# Editing a minibinder against a DUF2604 domain-containing protein

Target, a DUF2604 domain-containing protein from Alphaproteobacteria: MSDKSNHKKGDDHGDGGDKKVDLTLVVSSTEVTVKAKLEDTLLEVAEIALKKSENLGRPVADWVLRKEDGEELDLSRTVASYGFNDGDLLSLALKAGVAG

Starting binder: NEEKLQAFDDFLNYVIIKLKKKKASSEALKEVKKLFYLMYKQTKDARTVVSTWEEAAKKRKKSPFAKEIYDAFESAKAIMKKDKEYRYFFKEQ

A model of the two together, with the target as the first chain:
């Protein structure tokens, strides 16, 4: 009887189709959660976050996605490539000097 | 005004992130957001945004959240100083 109360241990690598991570993005002071598939690009994550936070007036290319320590993230890379954990915090902010 | 708004957005994002990382209460987050709106309405110059935030944070010294808000401001300022796009906000005298 090992299936109801105990999820399998040590074998989640490589089976990525159903795997998701909960990322919390702070978008112009609004916090939104994106349940991101590991195969999603960070571009897709950012687009979802912009929609959820109702920041629809500027293209995603005008925004910068960063880790909590300020490291800029490459939107063309996948969620899996960064190794995020559930509840990781990211900043999504307009680039300085971008005029509307 | 748009540059001023963008500078406040970026700065506030980092403050919010630092507070959430330290598991600050929702009351502390509300206090910071109220402070942000006050400063946004009062500032006219993006180059003074950091000093305005710092002064406003000092006014909150009696708040039960003053230390964590101040620490978050300092941490956010440190991040912004590393960013080539924002570092000029910290050169002004």
């Amino acid at each position: 009887m090992s299936d109801k109360s105990n999820h399998k241990k040590g074998d989640d690598h490589g089976d990525g189709g159903d795997k998701k991570v909960d990322l919390t993005l702070v978008v112009s002071s609004t916090e939104v959660t994106v349940k991101a598939k590991l195969e999603d690009t960070l571009l897709e994550v950012a687009e979802i976050a912009l929609k959820k936070s109702e920041n629809l007036g500027r293209p995603v290319a005008d925004w910068v996605l960063r880790k909590e320590d300020g490291e800029e993230l490459d939107l063309s890379r996948t969620v899996a490539s960064y190794g995020f954990n559930d509840g990781d915090l990211l900043s999504l902010a307009l680039k300085a000097g971008v005029a509307g | 005004n748009e540059e001023k708004l963008q500078a406040f957005d970026d700065f506030l994002n980092y403050v919010i992130i630092k507070l959430k990382k330290k598991k600050a209460s929702s009351e502390a987050l509300k206090e910071v957001k109220k402070l942000f709106y006050l400063m946004y309405k009062q500032t006219k110059d993006a180059r003074t945004v950091v000093s305005t935030w710092e002064e406003a944070a000092k006014k909150r010294k009696k708040s039960p959240f003053a230390k964590e808000i101040y620490d978050a401001f300092e941490s956010a300022k440190a991040i912004m100083k590393k960013d080539k796009e924002y570092r000029y906000f910290f050169k002004e005298q």

All structures and effects of edits below are inferred from computer predictions, not measured.

## 1. Asp10Glu/Leu12Met/Ser75Ile

Binding after Asp10Glu/Leu12Met/Ser75Ile is predicted to be much weaker than for the starting design, our first reference. In the reference, binder helix 1 rests Asp10 against target Ala93 and Leu12 against target Ser29, while Ser75 in helix 4 makes no lasting contact. The variant has no reliable binding pose, so its contacts cannot explain the loss.

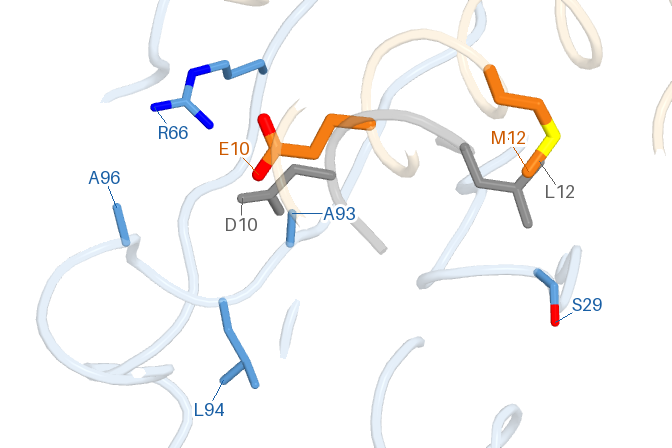
Asp10Glu and Leu12Met near target Ser29, Arg66 and Ala93, with old side chains gray, new ones orange and target residues blue. These views use one predicted model apiece and draw its polar contacts as dashes; a bond that most other predictions lack is treated as absent in the text.

## 2. Leu12Met/Tyr14Met/Ser75Ile

Following Leu12Met/Tyr14Met/Ser75Ile, predicted binding is sharply reduced, again with no trustworthy pose. Binder Tyr14 packs against target Ser91, and flexible methionine may replace its flat ring poorly. Either of the two repeated edits could also be responsible.

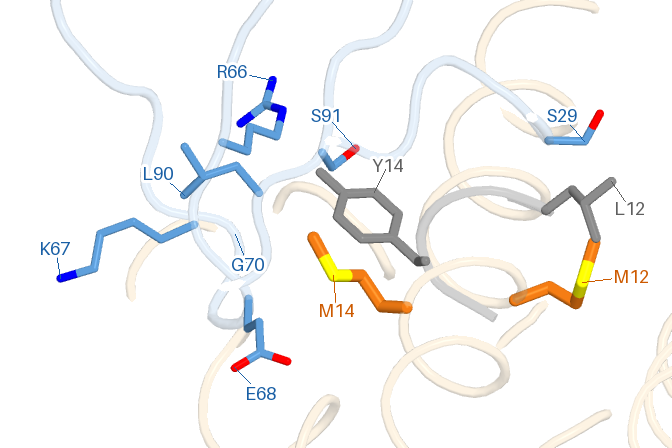
Tyr14Met and Leu12Met with target Ser29, Arg66, Glu68 and Ser91.

## 3. Glu2Gln/Ser75Ile

The computed effect of Glu2Gln/Ser75Ile is strongly unfavorable for binding, and the pose is uncertain. Glutamine lacks the charge behind binder Glu2's salt bridge to target Arg58. However, Ser75Ile is common to every variant so far, which makes it a suspect too.

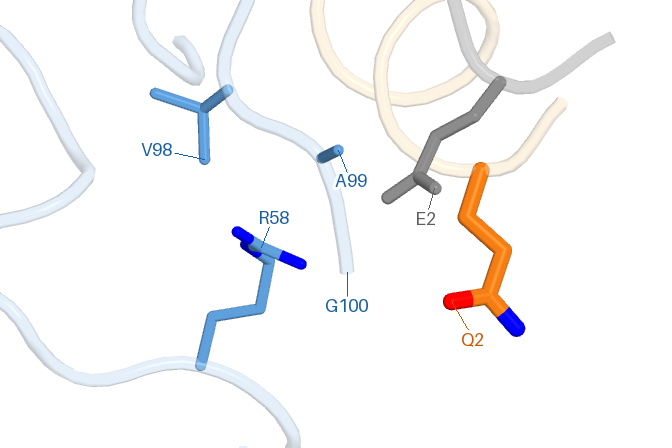
Glu2Gln near target Arg58, with the variant overlaid on the reference pose.

## 4. Asn13Asp/Tyr86Asn

The model suggests that Asn13Asp/Tyr86Asn leaves affinity far lower than before, with no dependable pose. Binder Asn13 hydrogen-bonds to target Ser91 and to the backbone of Val26, Ser28, Ser29 and Leu92. Its amide both donates and accepts hydrogen bonds, whereas charged aspartate only accepts, which could break this network. The other edit removes a helix 5 ring that lies against target Ala96.

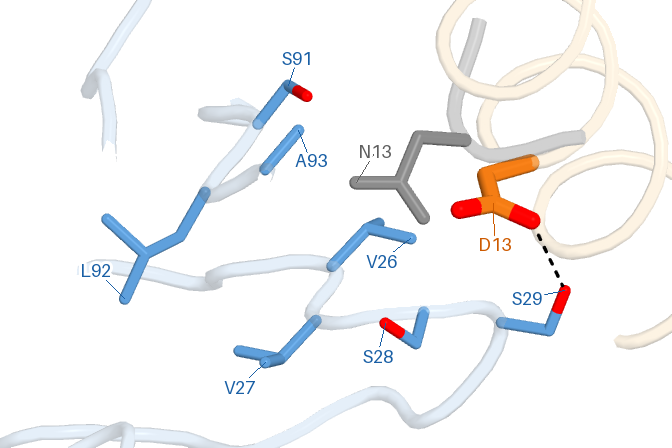
Asn13Asp among target Val26, Ser28, Ser29, Ser91 and Leu92.

## 5. Ile16Val/Lys20Glu

The predicted interaction between the target and the Ile16Val/Lys20Glu variant suffers badly, and no clear pose emerges. Binder Ile16 packs against target Val26 and Glu31, and Lys20 against Glu31 and Leu89. Valine may cover less of this surface, while glutamate may repel Glu31.

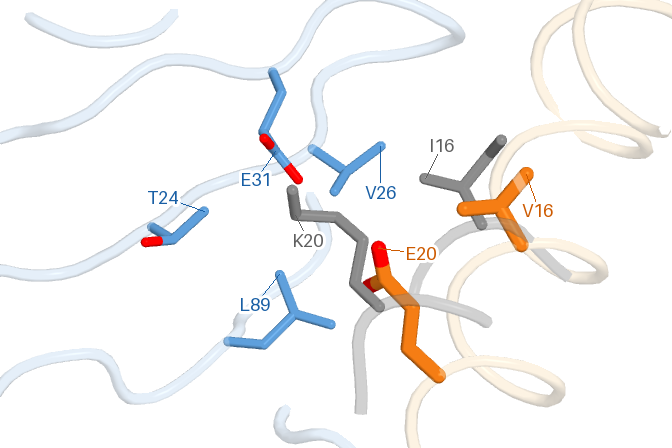
Ile16Val and Lys20Glu facing target Val26, Glu31 and Leu89.

## 6. Tyr14Phe/Ile79Val/Tyr86Phe

Binding after Tyr14Phe/Ile79Val/Tyr86Phe is predicted to be stronger. Binder Phe14 keeps the contact with target Ser91 and adds Arg66, Glu68 and Gly70. Phe86 adds target Arg66 to its Ala96 contact, and binder Asp10 gains a salt bridge to that arginine. Val79 only grazes the target loop where Ile79 meets Asp69.

Rings without hydroxyls may settle more easily against the hydrocarbon part of Arg66, though no edit is tested alone. This variant becomes the reference.

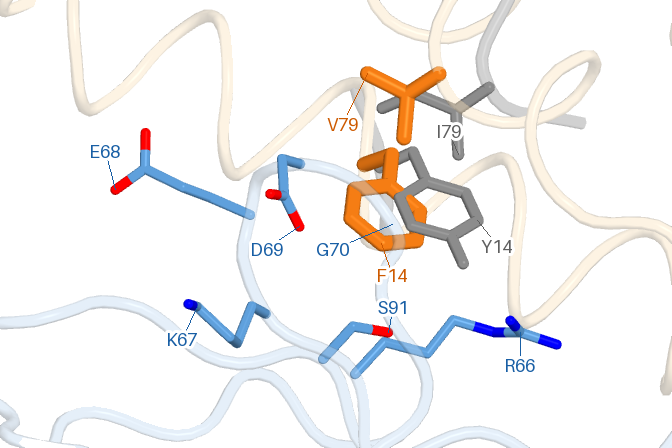
Tyr14Phe and Ile79Val beside target Arg66, Glu68, Asp69, Gly70 and Ser91.

## 7. Glu2Gln/Ser75Ile/Glu85Val

Following Glu2Gln/Ser75Ile/Glu85Val, modelled binding is greatly reduced and the pose is unreliable. None of these binder positions touches the target consistently in the reference, so contacts offer no explanation. Ser75Ile recurs, and might disturb the binder's own fold.

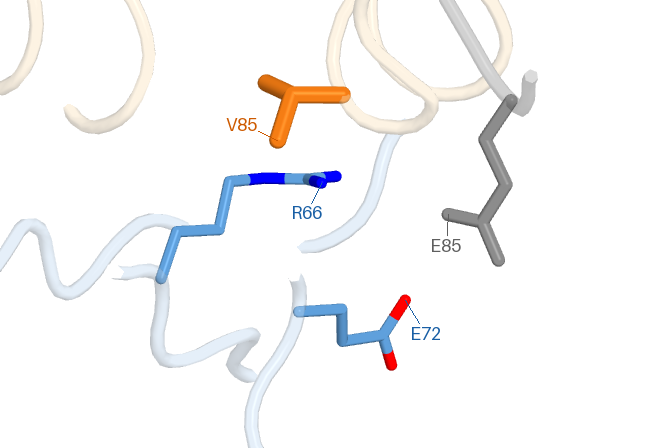
Glu85Val near target Arg66 and Glu72, with the variant overlaid on the reference pose.

## 8. Glu2Gln/Lys20Leu/Asp83Asn

The computed effect of Glu2Gln/Lys20Leu/Asp83Asn is favorable for binding. Binder position 20 gives up a salt bridge to target Glu31 but keeps packing against Leu89, a plausible match of two nonpolar side chains. In a binder loop, Asn83 trades a salt bridge with target Arg66 for a hydrogen bond to the Gly70 backbone.

Gln2 brushes target Arg58, while the binder's Asp10 and Phe86 lose their packing against Ala93 and Ala96, respectively. Glu2Gln is tolerated here, deepening suspicion of Ser75Ile. All three edits pass into the new reference.

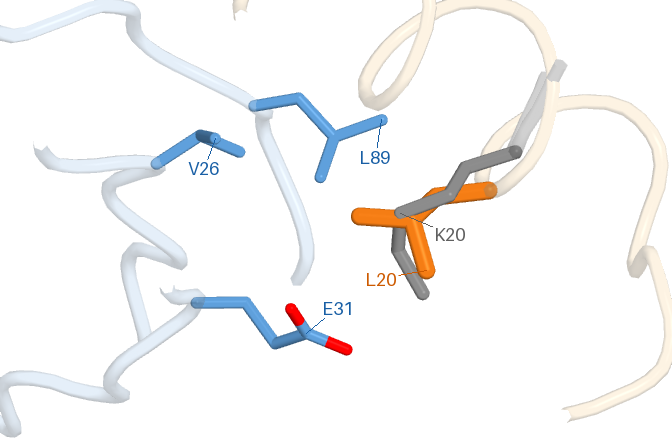
Lys20Leu with target Val26, Glu31 and Leu89.

## 9. Leu29Asn/Lys33Pro

The model suggests that Leu29Asn/Lys33Pro leaves affinity far lower, without a credible pose. In binder helix 2, Leu29 skims target Glu31, while Lys33 forms a salt bridge with it and hydrogen-bonds to the Ser29 backbone. Proline can make neither of these bonds and may also kink the helix.

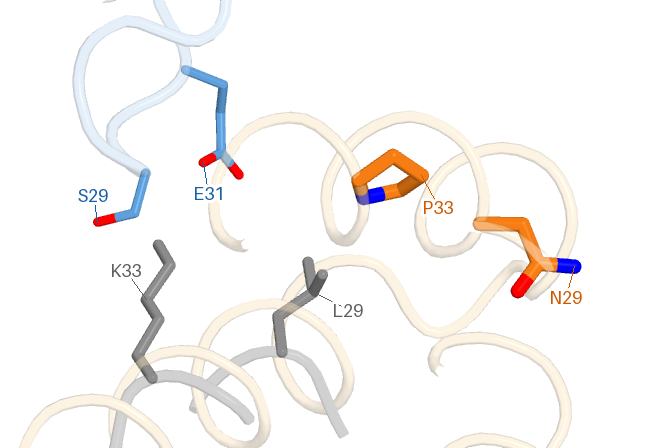
Leu29Asn and Lys33Pro near target Ser29 and Glu31, with the variant overlaid on the reference pose.

## 10. Asp10Asn/Ile17Leu

The predicted interaction between the target and the Asp10Asn/Ile17Leu variant is essentially unaffected. Binder Asn10 hydrogen-bonds to the target's Leu94 backbone, where Asp10 makes only glancing contacts. Leu17 retains target Val26, Leu89 and Ser91 and adds Glu68 and Leu90. Extra contacts need not bring a gain, and the reference stays.

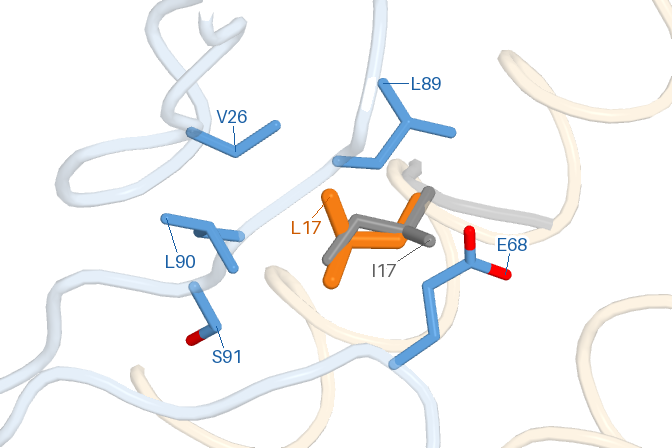
Ile17Leu against target Val26, Glu68, Leu89, Leu90 and Ser91.

## 11. Asn13Leu/Ile17Tyr

Binding after Asn13Leu/Ile17Tyr is predicted to be much weaker, with no settled pose. Leucine's side chain cannot make binder Asn13's hydrogen bonds, so, as with aspartate, losing the amide may be costly. Tyrosine may also be too bulky for Ile17's place against target Val26 and Leu89.

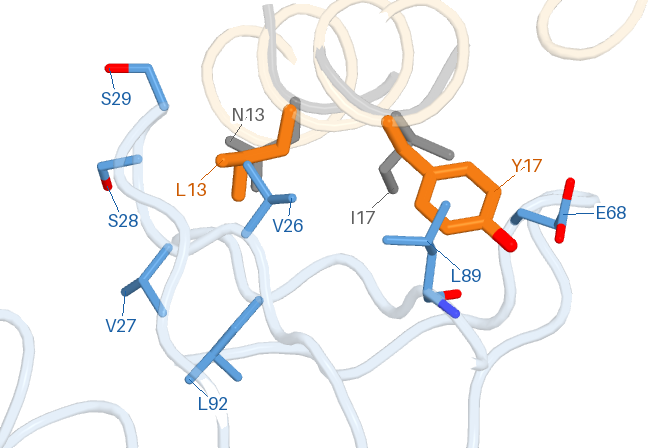
Asn13Leu and Ile17Tyr near target Val26, Ser28, Leu89 and Leu92, with the variant overlaid on the reference pose.

## 12. Leu12Met/Arg60Tyr

Following Leu12Met/Arg60Tyr, predicted binding is enhanced. Binder Met12 packs against target Ser29, which Leu12 hardly reaches in the reference, perhaps because a longer, unbranched chain fits this loop. Position 60, in helix 3, has no stable target contact before or after, though an indirect effect is possible.

This variant becomes the reference. It also suggests that Leu12Met was not the main problem in variants 1 and 2.

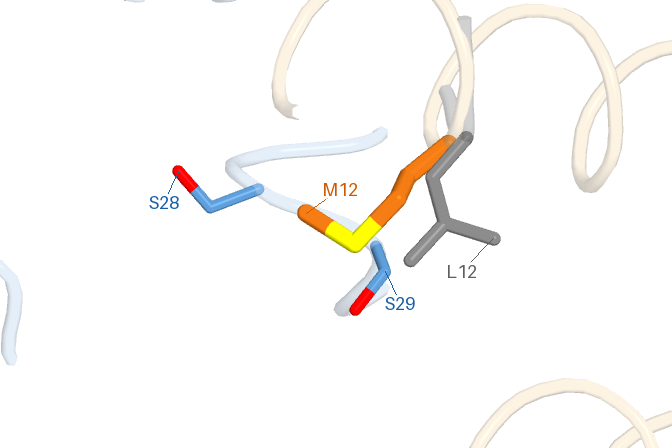
Leu12Met beside target Ser28 and Ser29.

## 13. Asp9Glu/Asp10Arg/Glu85Arg

The computed effect of Asp9Glu/Asp10Arg/Glu85Arg is unfavorable for binding. Binder Asp9 hydrogen-bonds to target Ser28 and the Leu94 backbone, whereas the longer Glu9 only grazes Ser28. Binder Asp10 and Glu85 both form salt bridges with target Arg66 in the reference, and both bridges disappear.

Arg10 reaches the Leu94 backbone but brings positive charge close to Arg66, probably a penalty. Binder Met12 and Phe36 also lose contact with target Ser29.

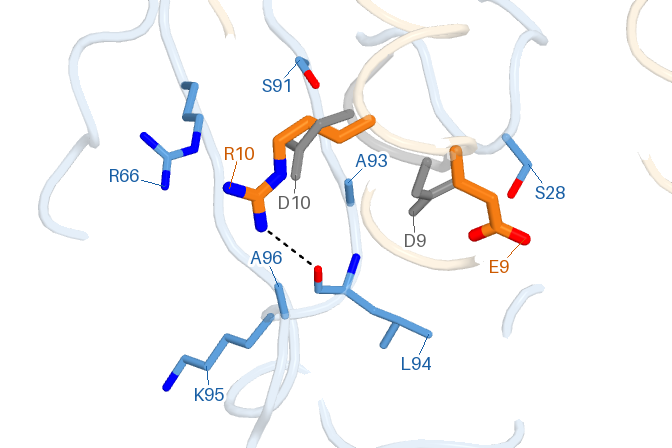
Asp9Glu and Asp10Arg near target Ser28, Arg66, Ala93 and Leu94.

## 14. Asp9Gln/Met12Tyr/Leu20Arg

The model suggests that Asp9Gln/Met12Tyr/Leu20Arg leaves affinity far lower. Binder Gln9 keeps the bond to the target's Leu94 backbone but loses Ser28. Arg20 exchanges packing against target Leu89 for a salt bridge to Glu31. Tyr12 still meets target Ser29, but binder Asn13, Ile16 and Phe36 all lose their contacts with it, perhaps because the large ring crowds them out.

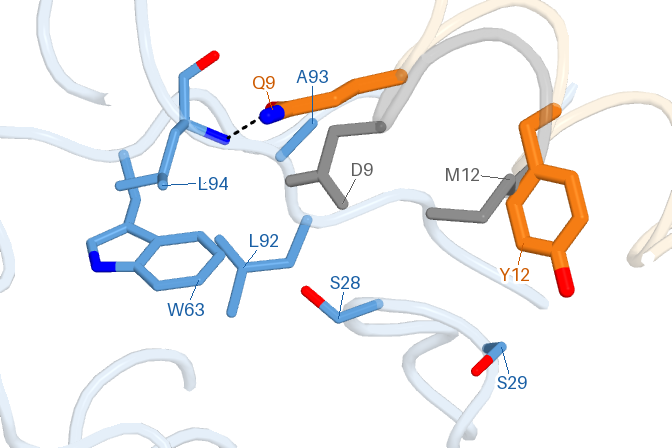
Asp9Gln and Met12Tyr with target Ser28, Ser29, Ala93 and Leu94.

## 15. Gln6Met/Lys21Asn/Glu85Pro

The predicted interaction between the target and the Gln6Met/Lys21Asn/Glu85Pro variant suffers. Binder Gln6 lies along target Leu94, Lys95 and Ala96, while Met6 just brushes Ala96. Asn21 makes a hydrogen bond to target Glu68 in place of Lys21's salt bridge and no longer packs against Leu89. Pro85 gives up the bridge to target Arg66. Together these losses seem to outweigh new packing by binder Phe14.

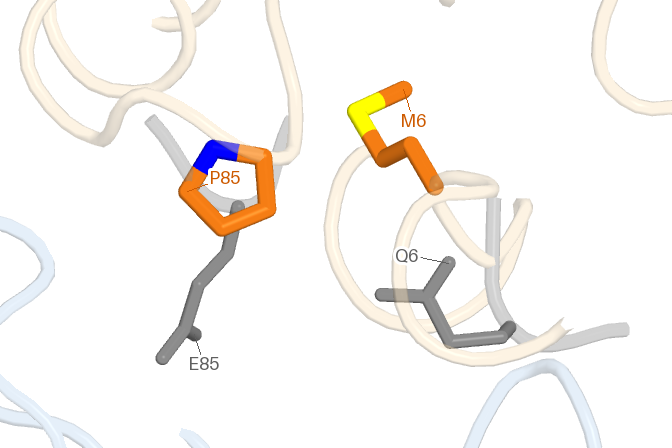
Gln6Met and Glu85Pro, with the reference binder overlaid on the new pose and no target residue near enough to draw.

## 16. Gln6Lys/Phe14Val/Leu20Val

Binding after Gln6Lys/Phe14Val/Leu20Val is predicted to be much weaker, and the pose is unresolved. The short valines may fail to reach target Gly70 and Leu89, the respective partners of binder Phe14 and Leu20. Lys6 also adds positive charge where Gln6 touches target Lys95.

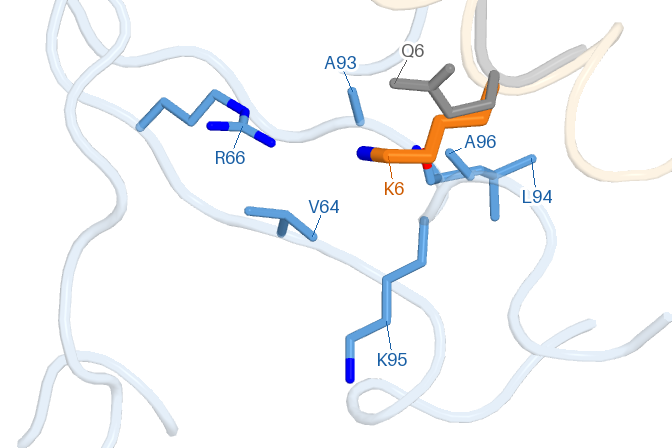
Gln6Lys near target Arg66, Leu94, Lys95 and Ala96, with the variant overlaid on the reference pose.

## What the predictions favor

Variant 12 is the best design, with a confidently modelled interface and far better predicted binding than the start. It carries Glu2Gln/Leu12Met/Tyr14Phe/Lys20Leu/Arg60Tyr/Ile79Val/Asp83Asn/Tyr86Phe.

Final binder: NQEKLQAFDDFMNFVIIKLLKKKASSEALKEVKKLFYLMYKQTKDARTVVSTWEEAAKKYKKSPFAKEIYDAFESAKAVMKKNKEFRYFFKEQ

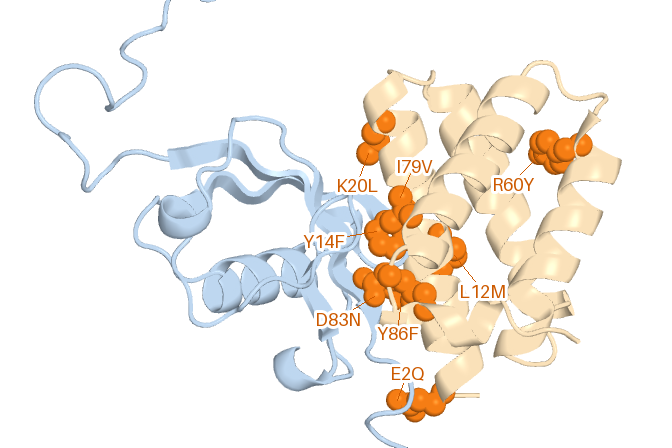
The final complex, with the target pale blue, the binder pale orange and side chains that differ from the start as orange spheres.

Because edits always came in groups, preferences at single positions are inferences. Binder helix 1 carries most of the interface. The predictions favor an amide at Asn13 and a short acid at Asp9, both hydrogen-bonding around target Ser28. They favor medium-sized nonpolar side chains over target Val26 and Leu89: Ile16, isoleucine or leucine at 17, and Leu20. Flexible Met12 suits target Ser29, and Gln6 suits the stretch from Leu94 to Ala96.

Around this center, the favored design places Phe14 by target Gly70 and Phe86 against Arg66. Binder Lys21 and Lys33 pair with target Glu68 and Glu31, respectively, while Asp10 and Glu85 pair with Arg66, although neutral asparagine appears tolerated at 10.

The predictions argue against replacing Asn13, lengthening Asp9, putting tyrosine at 12 or 17, or shrinking 14, 16 or 20 to valine. They also discourage charge at 20, positive charge near target Arg66, proline in the binder's helices, and isoleucine at 75.